User: An arginine sits on one of this target's strands, near an acidic loop and a phenylalanine. The target is a Rad60/SUMO-like domain-containing protein from Turnera subulata, possibly just one domain of it, and the binder is a nanobody.

The target sequence is MPGDGSEDSHNNNNDDGRLPISVKGQDDVVVDYFFPHDRPLFRLMDEYCKRKKLVAGSVRFLYNGKRIRRTQTPAELGMGTEPGKHNMIDAFQFVHGGGFYCIKMLAK

The starting nanobody is QVQLQESGGGLVQPGGSLRLSCIASGRTFSINMMGWFRQVPGKERTFVSGIRWSSGRTYYVNSVKGRFTISRDRAKNTVYLQMNSLKPEDTAVYYCAASTSDNYTLYWGQGTQVTVSS

Predicted starting complex, target first:
Amino acid sequence: MPGDGSEDSHNNNNDDGRLPISVKGQDDVVVDYFFPHDRPLFRLMDEYCKRKKLVAGSVRFLYNGKRIRRTQTPAELGMGTEPGKHNMIDAFQFVHGGGFYCIKMLAK
Amino acid sequence: QVQLQESGGGLVQPGGSLRLSCIASGRTFSINMMGWFRQVPGKERTFVSGIRWSSGRTYYVNSVKGRFTISRDRAKNTVYLQMNSLKPEDTAVYYCAASTSDNYTLYWGQGTQVTVSS
Repeated sequence: MPGDGSEDSHNNNNDDGRLPISVKGQDDVVVDYFFPHDRPLFRLMDEYCKRKKLVAGSVRFLYNGKRIRRTQTPAELGMGTEPGKHNMIDAFQFVHGGGFYCIKMLAK
Repeated sequence: QVQLQESGGGLVQPGGSLRLSCIASGRTFSINMMGWFRQVPGKERTFVSGIRWSSGRTYYVNSVKGRFTISRDRAKNTVYLQMNSLKPEDTAVYYCAASTSDNYTLYWGQGTQVTVSS
């Protein structure tokens, strides 16, 4: 049985609770994922940075305007609780010394 | 590692129906979710519907609930999208997507055109 599930049953182990999540970068390009509901989002964040060839520490991720911490899960953020709502994460790079919040709030 | 081929698109009048199919091949035993996205020229590709492969749990965006039905045939490695009560706003290229248990990135088909016009 392929898959990274529990050791109990291979058919049930393939259902890791995935939901559709999208990440939108500053370039307005959206990358789509099917990502597990109960898995820490750093795994998604790191995959996004790898795909975009970005330094992982240089990117901040927001959901509904709030910074996502690396250990948070889609479940903890309430993703998938509103029918039909896109689970869109916004990704921003920041310049040295600060988080993107400081850059965004100060706006040139 | 996984290849996807859509079929079933075409031209249909408003109120009409189409059934899309997507056959997966390659390392298909690790597929854990499949779904459909659509893209209108000049706009971002957007999620339409998905199905968890083992459990069969389904997801729909609000604009298609009650009109579209996703289903799968695990023996044929095929996902279907039954599209009823089609509207001009449903006109798009429809893409099949799949994920495997060992990563989060999606495999994509090449797309099938659906055109709803009078």

How do they meet?

Expert: All structures and binding effects here are computed predictions rather than laboratory measurements. Numbering runs sequentially along each chain, without an antibody scheme.

The arginine is target R18, which hydrogen-bonds with the binder's CDR3 loop. Binder CDR2 reaches the acidic loop at target D15. Binder M33, F37, S99 and L106 rest against target F34, while binder Y104 extends toward target R39 and R43.

User: Should I prioritize a binder with M33→T, R52→S, S99→D and T105→G?

Expert: No, predicted binding falls sharply, so the start remains the current lead. In it, M33 in CDR1 packs against target R18 and F34, and R52 in CDR2 forms a salt bridge with target D15. In CDR3, S99 hydrogen-bonds to target R18 and T105 touches target Y33 and E47. The variant has no reliable pose, and no single change can be blamed.

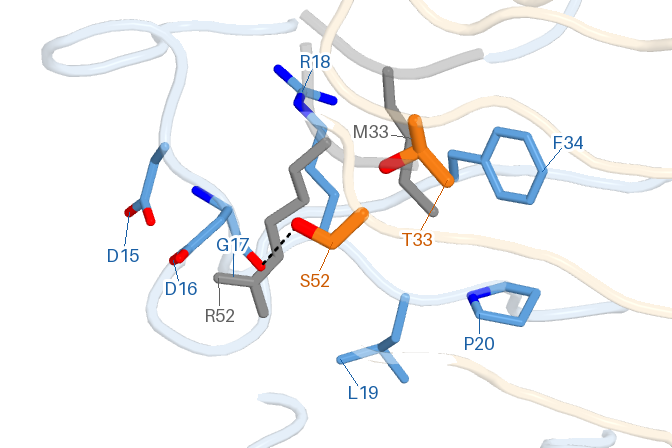
M33→T and R52→S near target D15, R18 and F34, with old side chains gray, new ones orange and target residues blue. These views use one predicted model apiece and draw its polar contacts as dashes; the text follows the consensus of the predictions, so the two can differ.

User: How does S99→Y alone affect the thermodynamic favourability of binding?

Expert: It is predicted to drop steeply, with no convincing complex. The small serine hydrogen-bonds to target R18 while fitting against target F34, so a tyrosine ring probably has too little room.

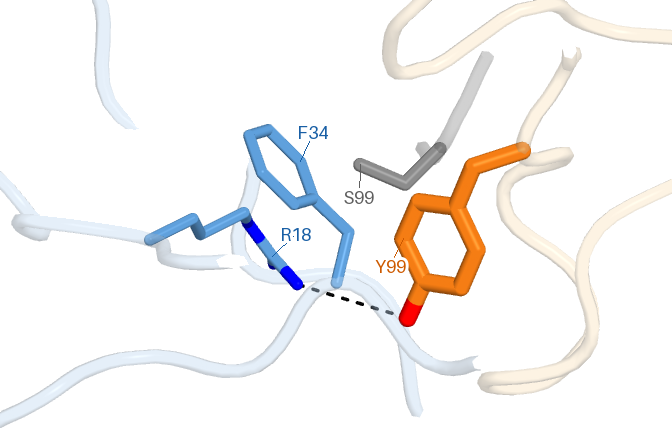
S99→Y beside target R18 and F34.

User: With A97→S, S99→R, Y104→K and T105→R in CDR3, does the binder hold on as well?

Expert: No, it is expected to hold far less well, and its placement becomes uncertain. A97 only grazes target F34, but Y104 lies against target F35, P36, R39 and R43. Losing that ring and adding positive charges near target arginines could both hurt.

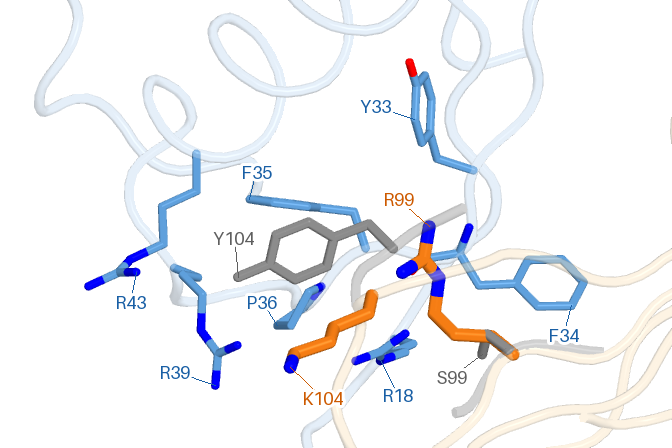
Y104→K and S99→R near target R18, F34, R39 and R43, overlaid on the lead's pose.

User: How does T100→N alter recognition of the target?

Expert: Predicted recognition worsens greatly, leaving no dependable pose. This CDR3 residue bonds to target R18 through its backbone, which asparagine could also do, so the contacts don't explain the loss.

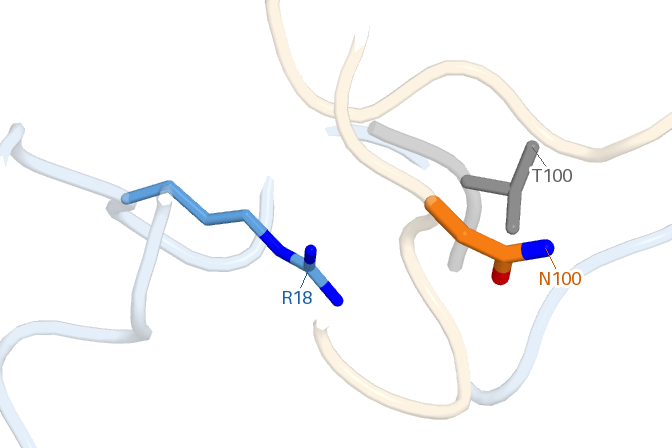
T100→N beside target R18, overlaid on the lead's pose.

User: Is F29→I with G35→L and N103→R worth prioritizing?

Expert: Yes, predicted binding rises, and this becomes the current lead. In CDR1, I29 gives up a faint touch on target N14, while L35 packs against target F34, which glycine only brushed. R103 in CDR3 keeps the backbone bond to target R18. The binder shifts toward target P83 and G84, losing some packing on target R18 and D32. Better nonpolar cover of F34 may help, but the changes aren't tested separately.

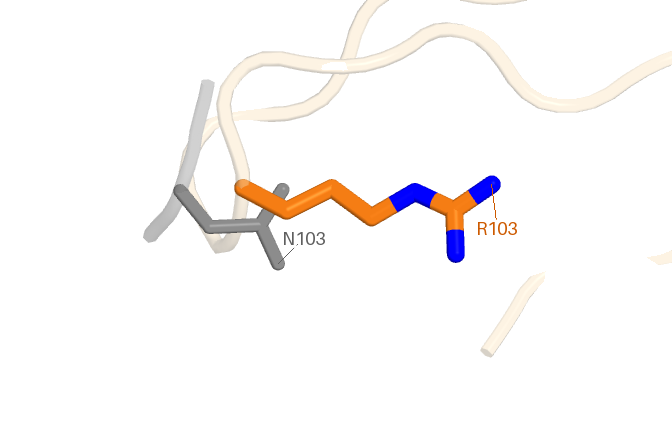
N103→R, with no target residue close enough to draw.

User: What do N32→D, S54→T and Y59→V do to the favourability of binding?

Expert: The computed favourability falls a long way, and no clear pose emerges. In the lead, N32 in CDR1 touches target N14, while in CDR2, S54 touches target N13 and Y59 lies on target E82 and P83. Valine may not reach that far, and the target's acidic loop may repel aspartate.

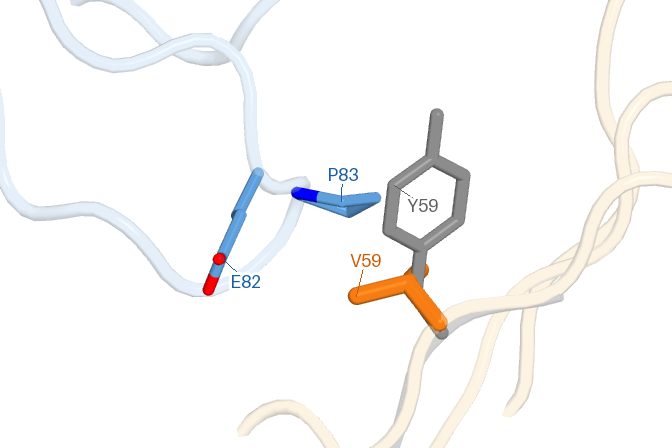
Y59→V near target E82 and P83, overlaid on the lead's pose.

User: Does a variant with M33→T, M34→V, L35→G and R52→S hold on as well?

Expert: Yes, it is predicted to hold even better and takes over as the current lead. The pose shifts again. T33 packs on target F34, where methionine lay on target P83, and V34 and the restored G35 just skim F34. S52 hydrogen-bonds to target D15, giving up arginine's salt bridge and its bond to the target R18 backbone. Binder N32 gains a hydrogen bond to R18.

Smaller side chains may let the binder settle against the strands. M33→T and R52→S also appear in the first round, so their company evidently matters.

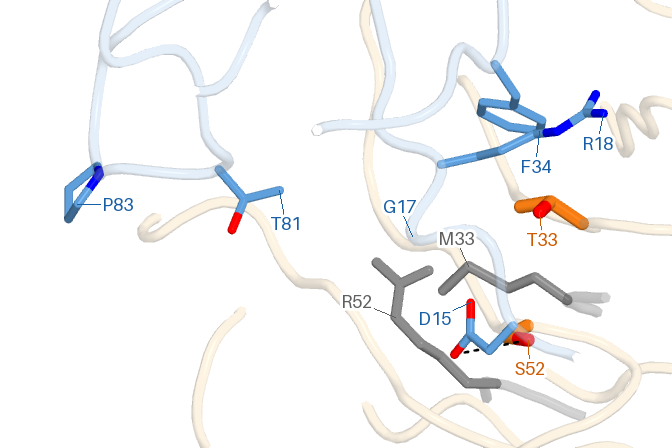
R52→S and M33→T near target D15, R18, F34 and P83.

User: How is recognition altered by R57→V, Y59→W and Y104→D?

Expert: It is modelled as much worse, without a trustworthy pose. In CDR2, R57 makes a salt bridge with target D15, and Y59 bonds to the target R18 backbone. Y104 now spans target R18, Y33, F35, P36, R43 and E47 and hydrogen-bonds to target R39. Valine cannot make the salt bridge, and aspartate is probably too small to replace that ring.

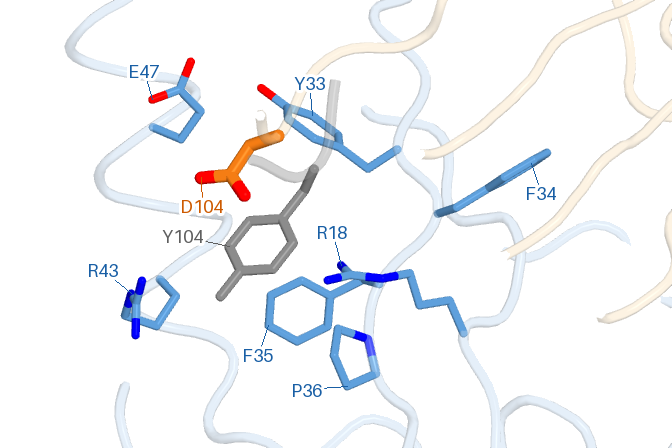
Y104→D among target R18, Y33, F35, P36, R43 and E47.

User: Should I put T33→I, V34→M, R103→N and T105→G high on my list?

Expert: No, expected binding drops heavily, and the binder finds no settled position. In the lead, T33 and, faintly, V34 meet target F34, while R103 and T105 make backbone bonds to target R18 and E47. Larger side chains at 33 and 34 might crowd F34, but the cause isn't isolated.

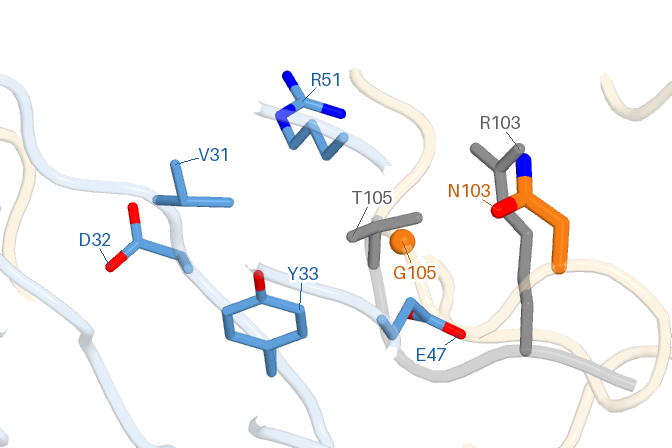
T105→G and R103→N near target Y33, E47 and R51, overlaid on the lead's pose.

User: How does favourability respond to N32→E, Y104→W and L106→R?

Expert: It goes down sharply in the prediction, with no credible pose. N32 hydrogen-bonds to target D16 and R18, and glutamate could be repelled by D16. Tryptophan may not fit Y104's niche. Arginine puts a charge where L106, in CDR3, packs along target D32, Y33 and F34.

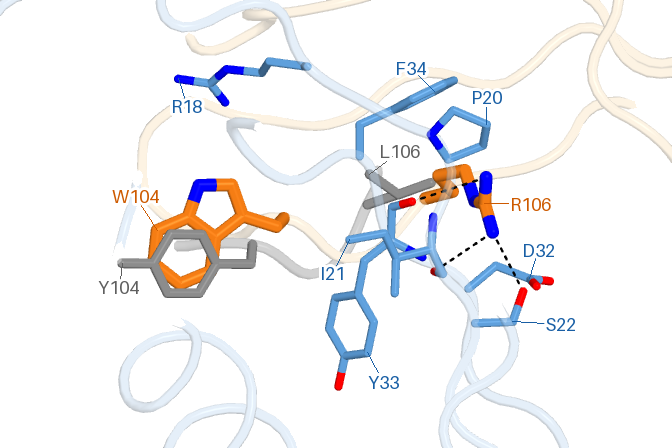
Y104→W and L106→R near target R18, D32, Y33 and F34.

User: Does the binder keep its hold with T33→I, S54→R and S55→G?

Expert: Its predicted hold is far weaker. I33 still packs on target F34, but R54 and G55 in CDR2 make no lasting contact, whereas S54 brushed the acidic loop and S55 hydrogen-bonded to target D15. Binder R57 loses its salt bridge to D15, and binder N32 and S101 lose bonds to target R18. This suggests that the polar contacts support one another.

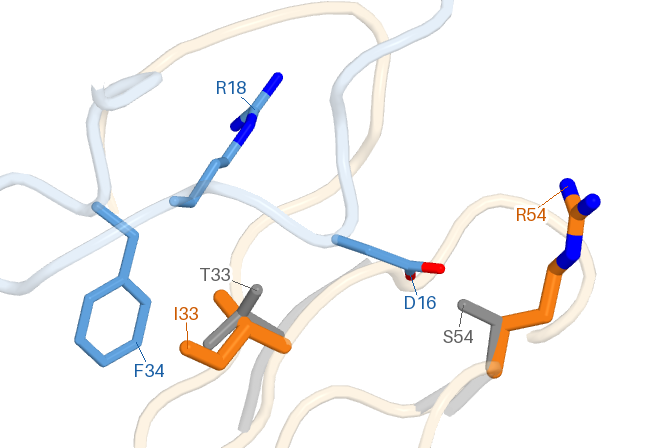
S54→R and T33→I near target D16, R18 and F34, with the old binder overlaid on the new pose.

User: How does T105→G by itself alter recognition?

Expert: Predicted recognition improves, making this the current lead. Glycine gives up threonine's packing on target Y33 and E47 but keeps the backbone bond to E47. It may relieve crowding or let CDR3 bend more comfortably. The earlier losses that include this change therefore probably arise from its companions.

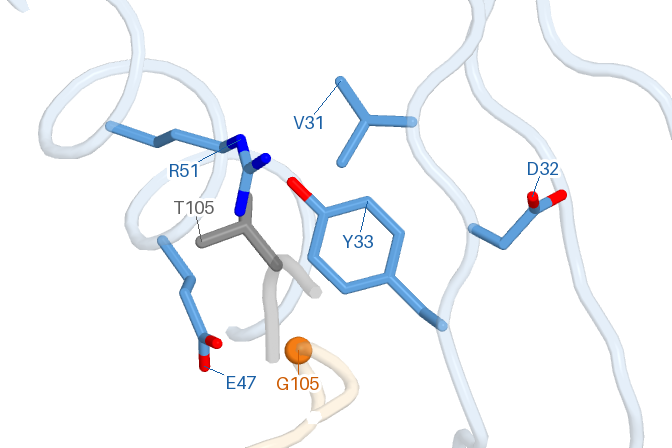
T105→G near target Y33, E47 and R51.

User: Would you prioritize N32→Y, R57→Y and S99→W?

Expert: No, computed binding falls greatly, and the pose is unresolved. Large rings replace N32 and S99, both hydrogen-bonded to target R18, and R57, which pairs with target D15. Crowding at 99 would fit the earlier tyrosine result, though any of these could contribute.

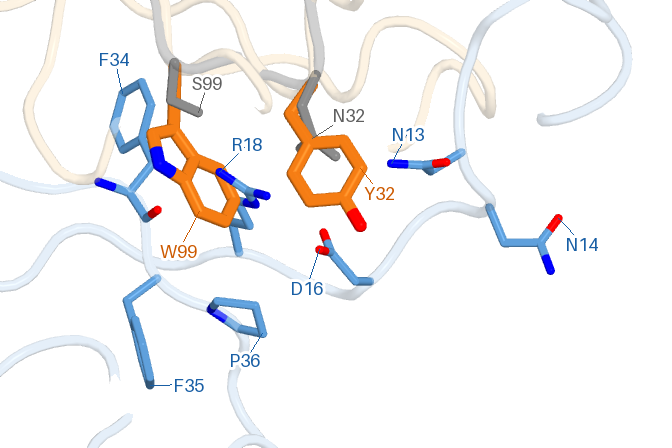
N32→Y and S99→W near target D16, R18 and F34, overlaid on the lead's pose.

User: What happens to favourability with I29→F, T33→Q, V34→M and R103→N?

Expert: It is predicted to go down. Position 29 stays clear of the target, and 34 still only skims target F34. Q33 keeps the F34 packing and adds a bond to the target R18 backbone, while N103 keeps its bond to R18 and touches target E47. However, binder N32 loses its bonds to target D16 and R18, and binder S54 its bond to the target D15 backbone. Those losses seem to outweigh the gains.

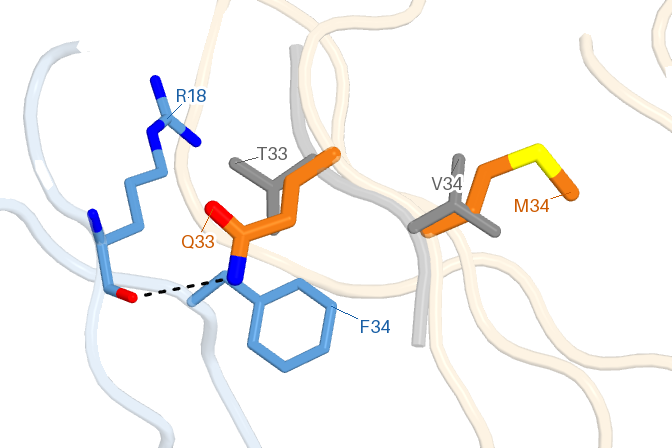
T33→Q and V34→M near target R18 and F34.

User: Does the S54→A variant hold on as well as before?

Expert: Yes, about as well by prediction, and the lead keeps its serine. S54 touches target N12 and bonds to the target D15 backbone, whereas alanine just rests on target N14. That hydrogen bond appears dispensable on its own.

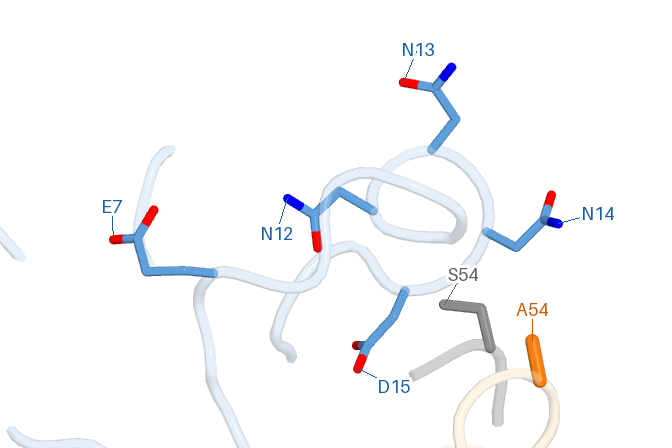
S54→A beside target N12, N14 and D15.

User: How do I31→V, T58→E and L106→F alter recognition?

Expert: Modelled recognition is far poorer, with no firm pose. Neither I31 in CDR1 nor T58 in CDR2 touches the target consistently. Suspicion falls on L106, where a rigid ring may fit badly along target D32, Y33 and F34, though indirect effects from the others remain possible.

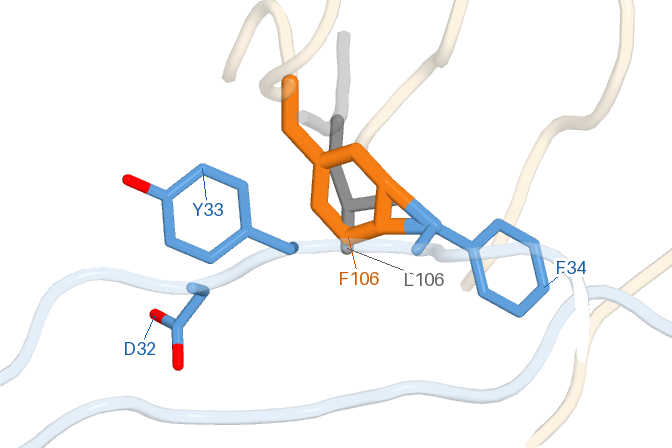
L106→F against target D32, Y33 and F34.

User: Should I prioritize T100→K?

Expert: There is no particular reason to, since predicted binding is about the same, and the lead keeps threonine. Lysine preserves the backbone bond to target R18, and binder S52 picks up contact with target D15. Why lysine is tolerated here when asparagine was not, in the starting design, is unclear.

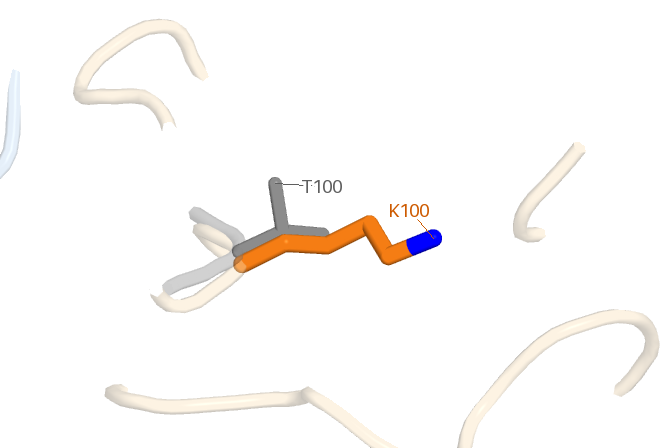
T100→K, with no target residue near enough to draw.

User: Which design comes out best overall?

Expert: The lead carrying F29→I, M33→T, M34→V, R52→S, N103→R and T105→G, with position 35 back at glycine. It is predicted to bind far better than the start, with a confidently modelled interface.

Its sequence is QVQLQESGGGLVQPGGSLRLSCIASGRTISINTVGWFRQVPGKERTFVSGISWSSGRTYYVNSVKGRFTISRDRAKNTVYLQMNSLKPEDTAVYYCAASTSDRYGLYWGQGTQVTVSS

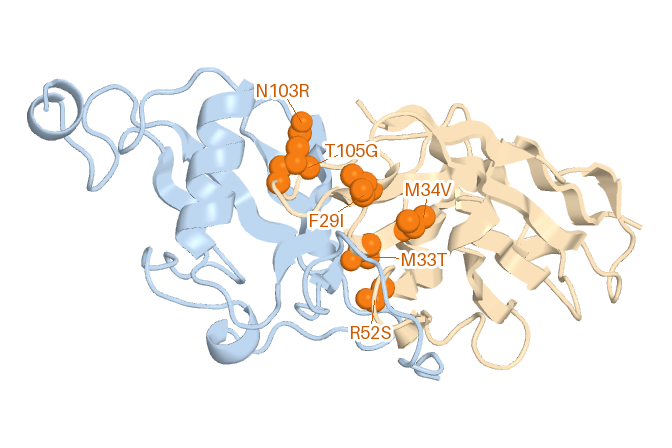
The final complex, with the target pale blue, the binder pale orange and side chains that differ from the start as orange spheres.

User: What does this target want from a binder?

Expert: The predictions favor surrounding target R18 with hydrogen bonds, from binder N32, a small S99 and the backbone of 100, 101 and 103. Target F34 and its strand suit a compact T33, with binder F37, F47, L106 and W108 supplying nonpolar packing. Target D15 suits a hydroxyl at binder 55 and a positive charge at 57. Binder Y104 makes the broadest contact, and glycine beside it at 105 is the only change that improves predicted binding by itself.

The predictions disfavor tyrosine at 99 and asparagine at 100, each tested alone. They also argue against other large or charged residues at 99 and against replacing N32, S55, R57, Y59, Y104 or L106, although that evidence comes only from combined changes.